# Designing a minibinder for a BlaI family regulator

The target is a bacterial BlaI family transcriptional regulator.

Target sequence: MTNPLAHRLSRRERQIMDAVYALGQASANQVLEQMDDPPSYSSIRKLLAILEEKGHLRHIQDKQKYVYLPTQPRQNAARSAIKQVLQTFFGGNVETAVATLLSEADLELTDEQAVRLSALIDEAAGGETKNRATPSSHDRTDGHDGEEQS

Starting minibinder sequence: SEEIERLLTKGFREALEIAKEHPEKGQEAAAIALKLIVIALDANPDLFYKLLSEMADAIDEIEEARRKQ

Folding the sequences together gives this model.
């Protein structure tokens, strides 16, 4: 099965998905109201239909309107974006990326932030056999397969 | 606060512009952008995901520019 988030979205498609995720579920009017620099209402309706056709959204009927919901957890988008950073700037090398991020003093992180960032990078790069998409969000369920260390 | 979120967003977007315009600074700029996103998560989880989406847009642009060279 094709992972819907494995295909890159256009800029407008990402903005609409961000609005739906922020709201949890959204009608076309709610997406329009949520976006900072929205396209036309008719464009939003068209893009929602396209995103549903591509498998990124599904809808339910609420009285006389469609309400759209994401088909994948928001953490999958986060993992994909971080993986792109690793591939583009660090050649996919997790150790180099973590070392660079933690050793440079341009912007200091708290210990908790540094641990969280390292975990996001590790999950994005390497979650094959023990891949649960929990460390990229605050809604962690305990994954106890030997790679989950808090 | 809204001011902290505004400053984080501004710094993040500046780091992405550096990464686009100065390939030799790409790793450093990407590192700064990721740090700002993690800090943004503490301020507003929705901002965290919004900035990640913007980073994906920026990477698409960088990859396209590299193909044209």
């Amino acid at each position: 099965m094709t992972n819907p988030l494995a295909h890159r979205l256009s800029r407008r498609e990402r903005q609409i998905m961000d609005a739906v995720y922020a709201l949890g579920q959204a009608s076309a009017n709610q997406v329009l109201e949520q976006m900072d620099d929205p396209p036309s209402y008719s464009s939003i309706r068209k893009l929602l239909a396209i995103l549903e056709e591509k498998g990124h959204l599904r809808h339910i009927q609420d009285k006389q309107k469609y309400v759209y919901l994401p088909t994948q957890p928001r953490q999958n988008a986060a993992r994909s974006a971080i993986k792109q950073v690793l591939q583009t700037f660090f050649g996919g090398n997790v150790e180099t990326a973590v070392a660079t991020l933690l050793s440079e003093a341009d912007l200091e992180l708290t210990d908790e932030q540094a641990v969280r960032l390292s975990a996001l990078i590790d999950e994005a790069a390497g979650g094959e056999t023990k891949n649960r998409a929990t460390p990229s969000s605050h809604d962690r369920t305990d994954g106890h397969d030997g790679e989950e260390q808090s | 606060s809204e001011e902290i979120e505004r400053l984080l967003t501004k710094g993040f977007r500046e780091a992405l512009e550096i990464a686009k315009e100065h390939p030799e600074k790409g790793q450093e700029a990407a590192a700064i952008a990721l740090k700002l996103i993690v800090i943004a998560l503490d301020a507003n989880p929705d901002l965290f995901y919004k900035l990640l989406s913007e980073m994906a847009d920026a990477i698409d642009e960088i990859e396209e520019a590299r193909r044209k060279q």

Every structure and every verdict on binding that we discuss here is a computed prediction, and none has been measured.

## Around the target's Arg14, Asp18 and Phe89

Our first candidate carries S53K, in the binder's helix 3, and predicted affinity decreases. Ser53 donates a hydrogen bond to the target's Asp18. You might expect lysine to turn that into a salt bridge, yet the candidate finds no reliable binding pose. Perhaps the long, positive side chain fits poorly so near the target's Arg14. We keep serine.

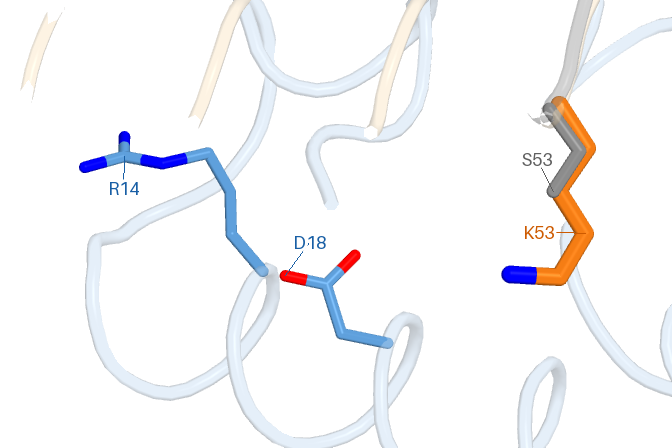
S53K beside the target's Arg14 and Asp18, with the old side chain in gray, the new one in orange and target residues in blue. In every panel, a dashed line is a polar contact in that particular model; a bond that most other predictions lack is treated as absent in the text.

One turn along the helix, D57Q improves the modelled interface greatly. Asp57 lies against the target's Arg11 and forms a salt bridge with Arg14. Glutamine keeps the Arg11 contact, and both packs against Arg14 and hydrogen-bonds to it, so its extra reach may be worth more than the charge. Elsewhere, the binder's Leu52 picks up the target's Ile82, although a little packing is lost at binder positions 46 and 56. This becomes the best design so far.

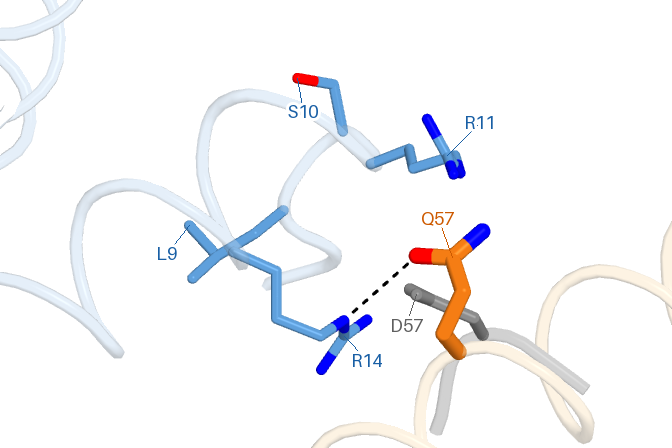
D57Q with the target's Leu9, Ser10, Arg11 and Arg14.

Over in helix 2, G26A leaves predicted affinity essentially unchanged. Glycine only grazes the target's Phe89, while alanine's methyl group rests against the ring. That added contact brings no clear benefit, so glycine stays.

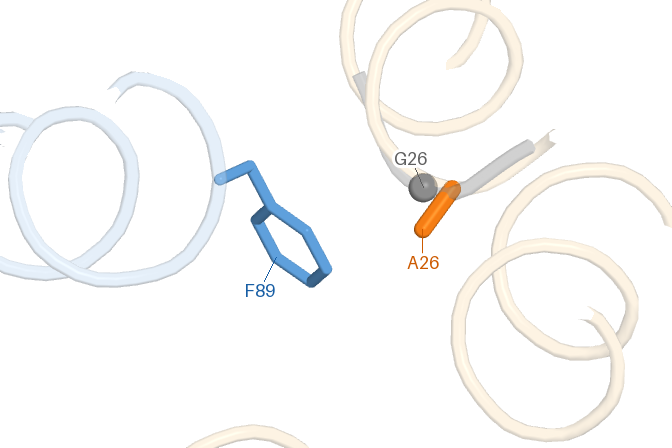
G26A next to the target's Phe89.

Back in helix 3, A56L is predicted to destabilize the complex. Alanine sits against the target's Ala81, and leucine extends the contact to Arg14 and Gln84. But the binder's Leu52 loses its hold on the target's Ile82, which suggests that the extra bulk props the helices apart. We stay with alanine.

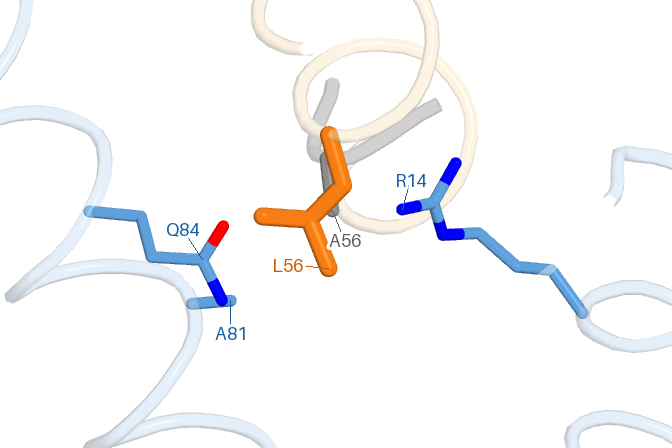
A56L among the target's Arg14, Ala81 and Gln84.

With S53D, predicted affinity decreases sharply. Serine's hydrogen bond to the target's Asp18 is given up for a carboxylate that would face another carboxylate, and no dependable pose emerges. Repulsion is a likely contributor, but since lysine also fares badly, the site seems to prefer a small, neutral group to either charge. Ser53 remains.

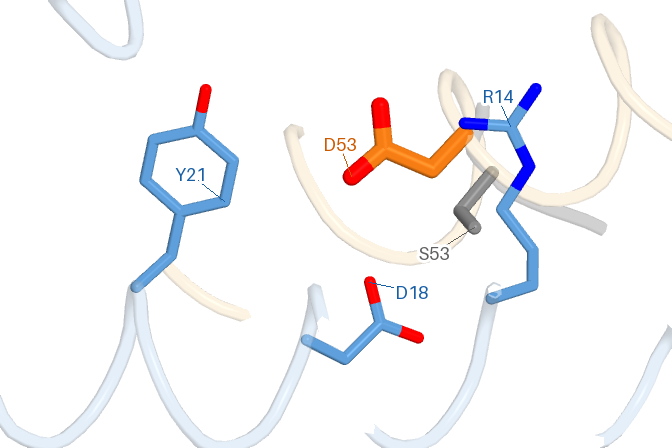
S53D with the target's Arg14, Asp18 and Tyr21.

## Helix 3 and the target's hydrophobic face

Near the binder's C terminus, R67E makes no appreciable difference to the modelled interface. Arg67 lies close to the target's Arg8, positive beside positive. Glutamate removes that pairing but makes no lasting contact of its own. This exposed end probably contributes little, and we do not take the substitution forward.

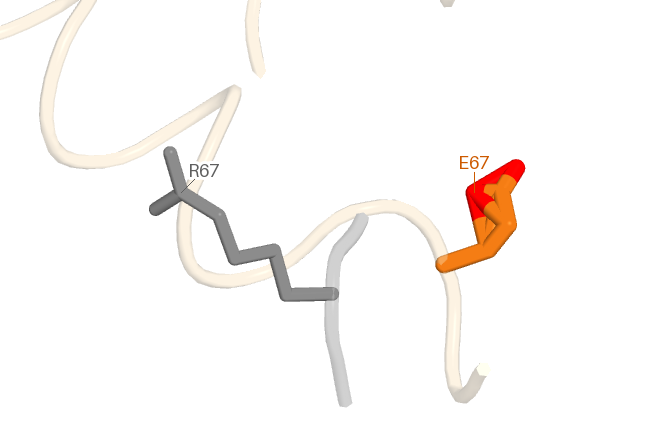
R67E, with the old binder overlaid on the new pose and no target residue near enough to draw.

The substitution L52R is predicted to destabilize the complex severely. Leu52 nestles against the target's Ala78, Ala81 and Ile82, whereas the arginine candidate has no convincing pose. Burying a long, charged side chain on that nonpolar patch is presumably too costly, and we set it aside.

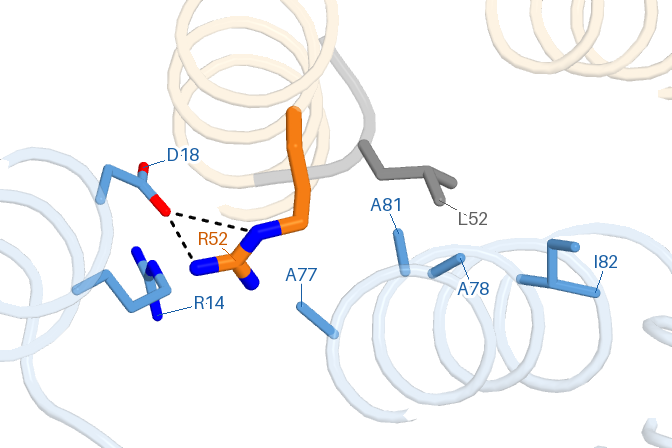
L52R with the target's Arg14, Asp18, Ala77, Ala78, Ala81 and Ile82.

At the same position, L52F lowers predicted affinity, though less drastically. Phenylalanine touches the same target residues as leucine, so the contacts alone do not explain the loss. A reasonable inference is that this patch selects for shape as well as hydrophobicity, and a rigid ring fits less well. Leucine stays.

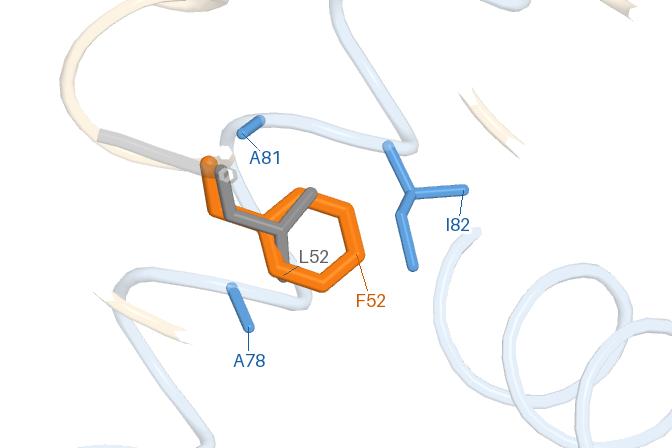
L52F against the target's Ala78, Ala81 and Ile82.

Two turns further on, the candidate with I59A shows an increase in predicted affinity. Ile59 contacts the target's Gln84, Val85, Thr88 and Phe89, and alanine retains only Thr88. Look at the neighbours, though. The binder's Met55 now reaches Phe89, and its Ile62 and Glu63 pack against Thr88, while its Gln27 loses a hydrogen bond to the Phe89 backbone. The smaller side chain seems to let helix 3 settle more snugly. Ala59 joins Gln57 in the best design so far.

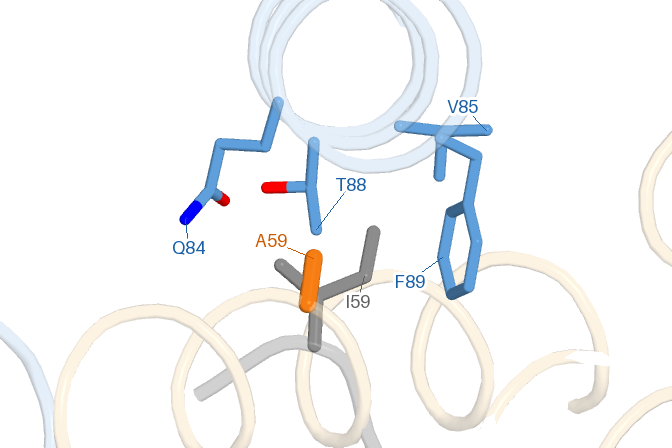
I59A with the target's Gln84, Val85, Thr88 and Phe89.

## Helix 1 and the middle of helix 3

When the binder takes L7E, in helix 1, the modelled interface improves. Neither leucine nor glutamate has a persistent contact with the target here, and the only other change is that the binder's Ile32 leaves the target's Asp106. The contacts do not account for the gain, which may be an indirect effect on the binder's own fold or charge. We carry Glu7 forward.

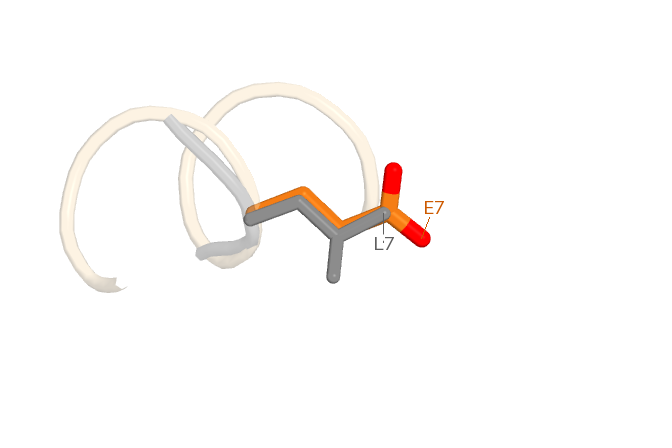
L7E, with no target residue close enough to be shown.

On this updated background, S53D decreases predicted affinity. This time the complex has a pose we can inspect: where serine hydrogen-bonds to the target's Asp18, aspartate places a negative charge next to it. That supports our earlier suspicion of repulsion, and we again keep serine.

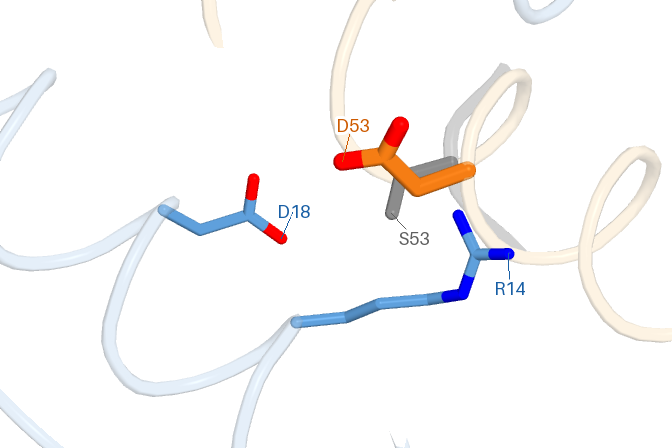
S53D near the target's Arg14 and Asp18.

The reversion Q57D makes the modelled interface deteriorate. Aspartate restores the salt bridge with the target's Arg14, but gives up glutamine's packing on Arg11. So we have seen this comparison in both directions, and each time the longer, neutral side chain is preferred. Gln57 stays.

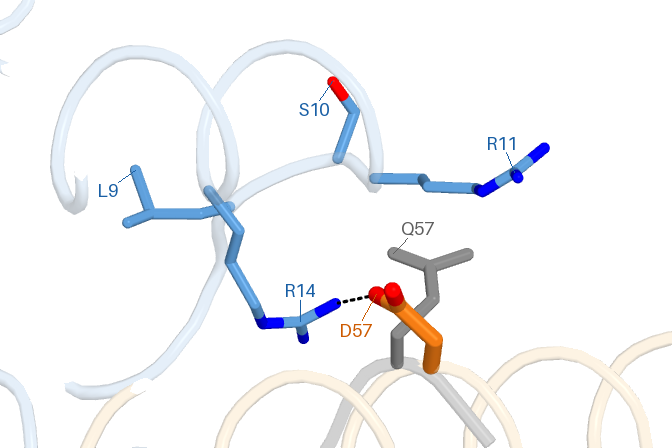
Q57D alongside the target's Leu9, Ser10, Arg11 and Arg14.

For M55K, the decrease in predicted affinity is large. Met55 lies on the target's Val85 and Phe89, and with lysine the binder has no trustworthy pose. Both side chains are long and flexible, so the likely problem is lysine's charged tip on a hydrophobic surface. We retain methionine.

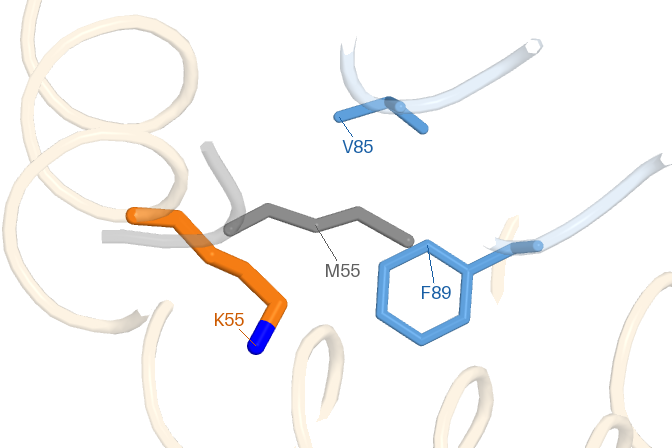
M55K at the target's Val85 and Phe89, with the variant overlaid on the earlier design's pose.

## Along helix 2

At the far end of the binder's helix 2, D42F is predicted to destabilize the complex. Asp42 hydrogen-bonds to the target's Gln113 and forms a salt bridge with Arg116. Phenylalanine trades those for packing on Arg116 and Leu117. Contacts shift along the helix too, and among the losses are the binder's Ala31 packing on the target's Leu101 and its Lys35 bonding to that residue's backbone. The new packing apparently cannot make up for this, so aspartate stays.

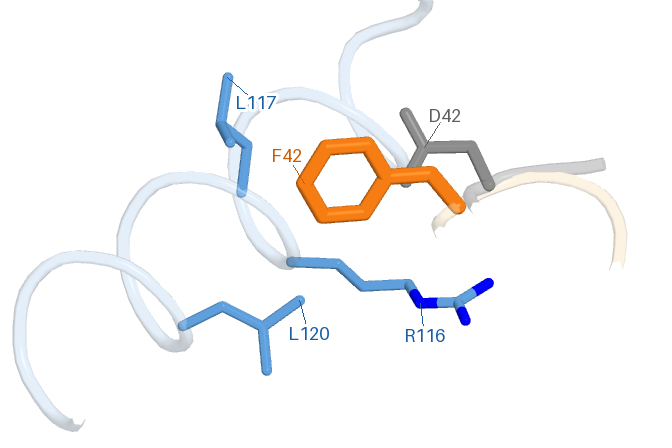
D42F with the target's Arg116, Leu117 and Leu120, the old binder overlaid on the new pose.

At the other end of that helix, Q27V leaves the modelled interface about as good as before. Glutamine rests on the target's Phe90, and valine keeps that contact while adding Thr100. Either side chain seems able to cover the ring, and we continue with glutamine.

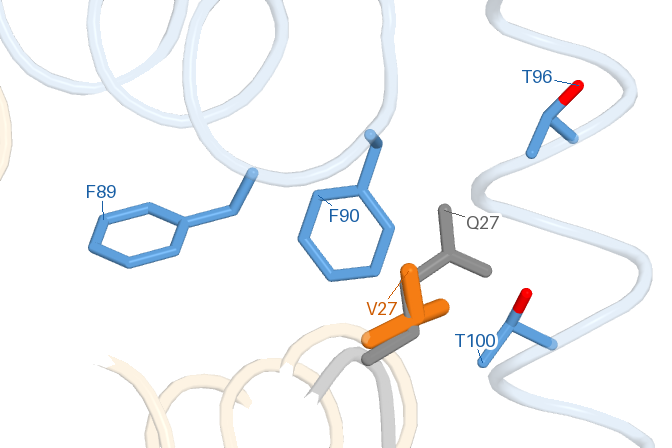
Q27V among the target's Phe89, Phe90, Thr96 and Thr100.

Predicted affinity holds steady with D42E. Like aspartate, glutamate hydrogen-bonds to the target's Gln113 and pairs with Arg116, and it adds some packing on Gln113. Set beside the phenylalanine result, this suggests that the polar, acidic group matters more than its exact reach. The best design so far keeps Asp42.

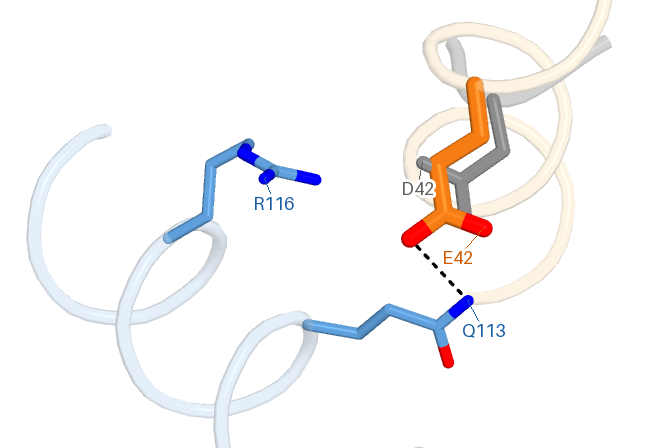
D42E facing the target's Gln113 and Arg116.

## Helix 1 and the region around the target's Thr88

The binder substitution F12L, in helix 1, is predicted to stabilize the complex. Neither side chain makes steady contact with the target, so we look elsewhere. In helix 2, Ala31 gains packing on the target's Glu104, Lys35 forms a salt bridge with that same glutamate, and Leu34 packs on the target's Val85. Meanwhile the binder's Ala19 leaves the target's Phe89. A smaller residue may let the binder's helices repack and present helix 2 better. Leu12 enters the best design so far.

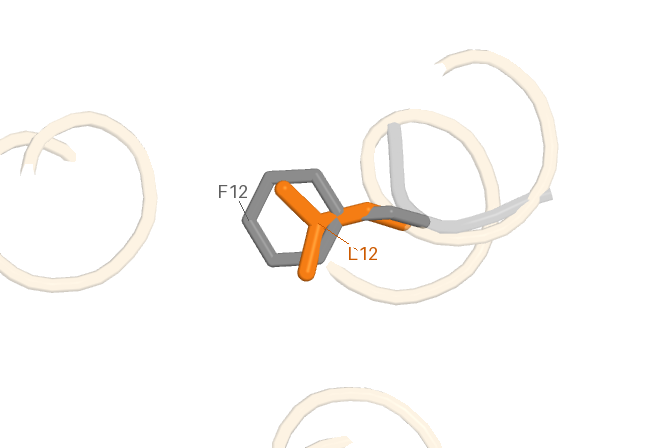
F12L, with no target residue within drawing distance.

Putting isoleucine back with A59I decreases predicted affinity. Alanine here touches the target's Gln84 and Thr88, and isoleucine adds Val85 and Phe89. But the binder's Met55 loses Phe89, its Ile62 loses Thr88, and a backbone hydrogen bond between its Ala56 and the target's Gln84 disappears. Some packing gained elsewhere does not compensate. Again, bulk at position 59 seems to come at the neighbours' expense, and we keep alanine.

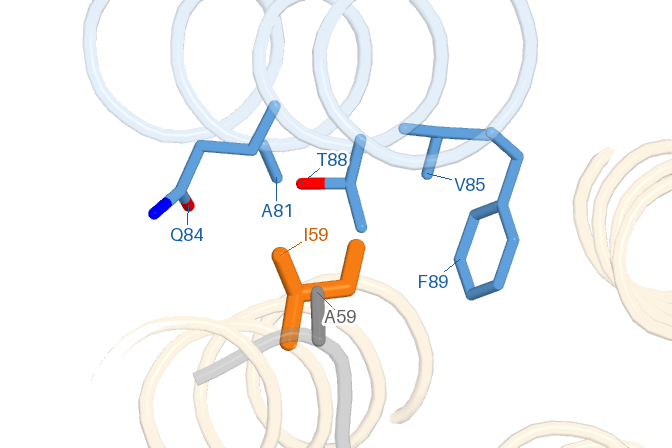
A59I with the target's Ala81, Gln84, Val85, Thr88 and Phe89.

Toward the end of helix 3, R66K has no clear effect on predicted affinity. Arg66 packs on the target's Thr88 and hydrogen-bonds to its backbone, while lysine only brushes it. Those peripheral contacts appear to be dispensable, but with nothing gained, arginine stays.

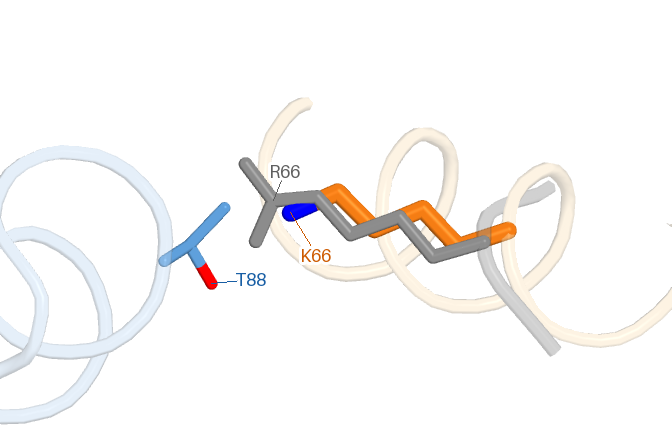
R66K beside the target's Thr88.

## What this target wants

The best design overall combines L7E, F12L, D57Q and I59A. Its modelled interface is far better than that of the starting design, and is predicted with confidence.

Final minibinder sequence: SEEIERELTKGLREALEIAKEHPEKGQEAAAIALKLIVIALDANPDLFYKLLSEMAQAADEIEEARRKQ

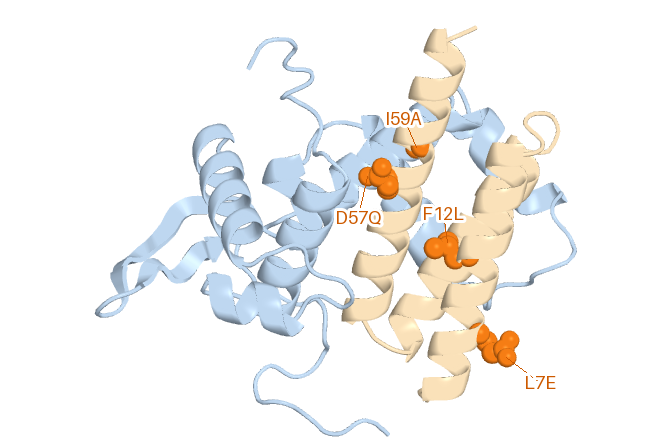
The whole final complex, with the target in pale blue, the binder in pale orange and the side chains that differ from the start as orange spheres.

The predictions favor a binder whose helices 2 and 3 cover the target's hydrophobic surface. On helix 3, they favor leucine at 52 against the target's Ala78, Ala81 and Ile82, and methionine at 55 against Val85 and Phe89. Alanine is preferred at 56 and 59, probably because it leaves room for the neighbours to pack.

On helix 2, the binder's Ala30, Ala31, Leu34, Val38 and Ile39 supply nonpolar packing across the target's Phe89, Phe90, Leu101, Leu107, Leu109 and Leu117, and its Lys35 bonds to the backbone around the target's Glu104. These positions are not varied here, so their roles rest on the modelled contacts alone.

At the polar edges, the predictions favor a small, neutral serine at 53 for the target's Asp18, glutamine at 57 for Arg11 and Arg14, and an acidic residue of either length at 42, near Gln113 and Arg116. Binder positions 26, 27, 66 and 67 tolerate the alternatives tried. Away from the interface, Glu7 and Leu12 are favored, presumably for indirect reasons.

What the predictions disfavor is a positive charge at 52 or 55, a charge of either sign at 53, aspartate at 57, an aromatic ring at 42 or 52, and extra bulk at 56 or 59. Against this target, a side chain that touches more can still fit worse, so judge each substitution by what happens to its neighbours as well.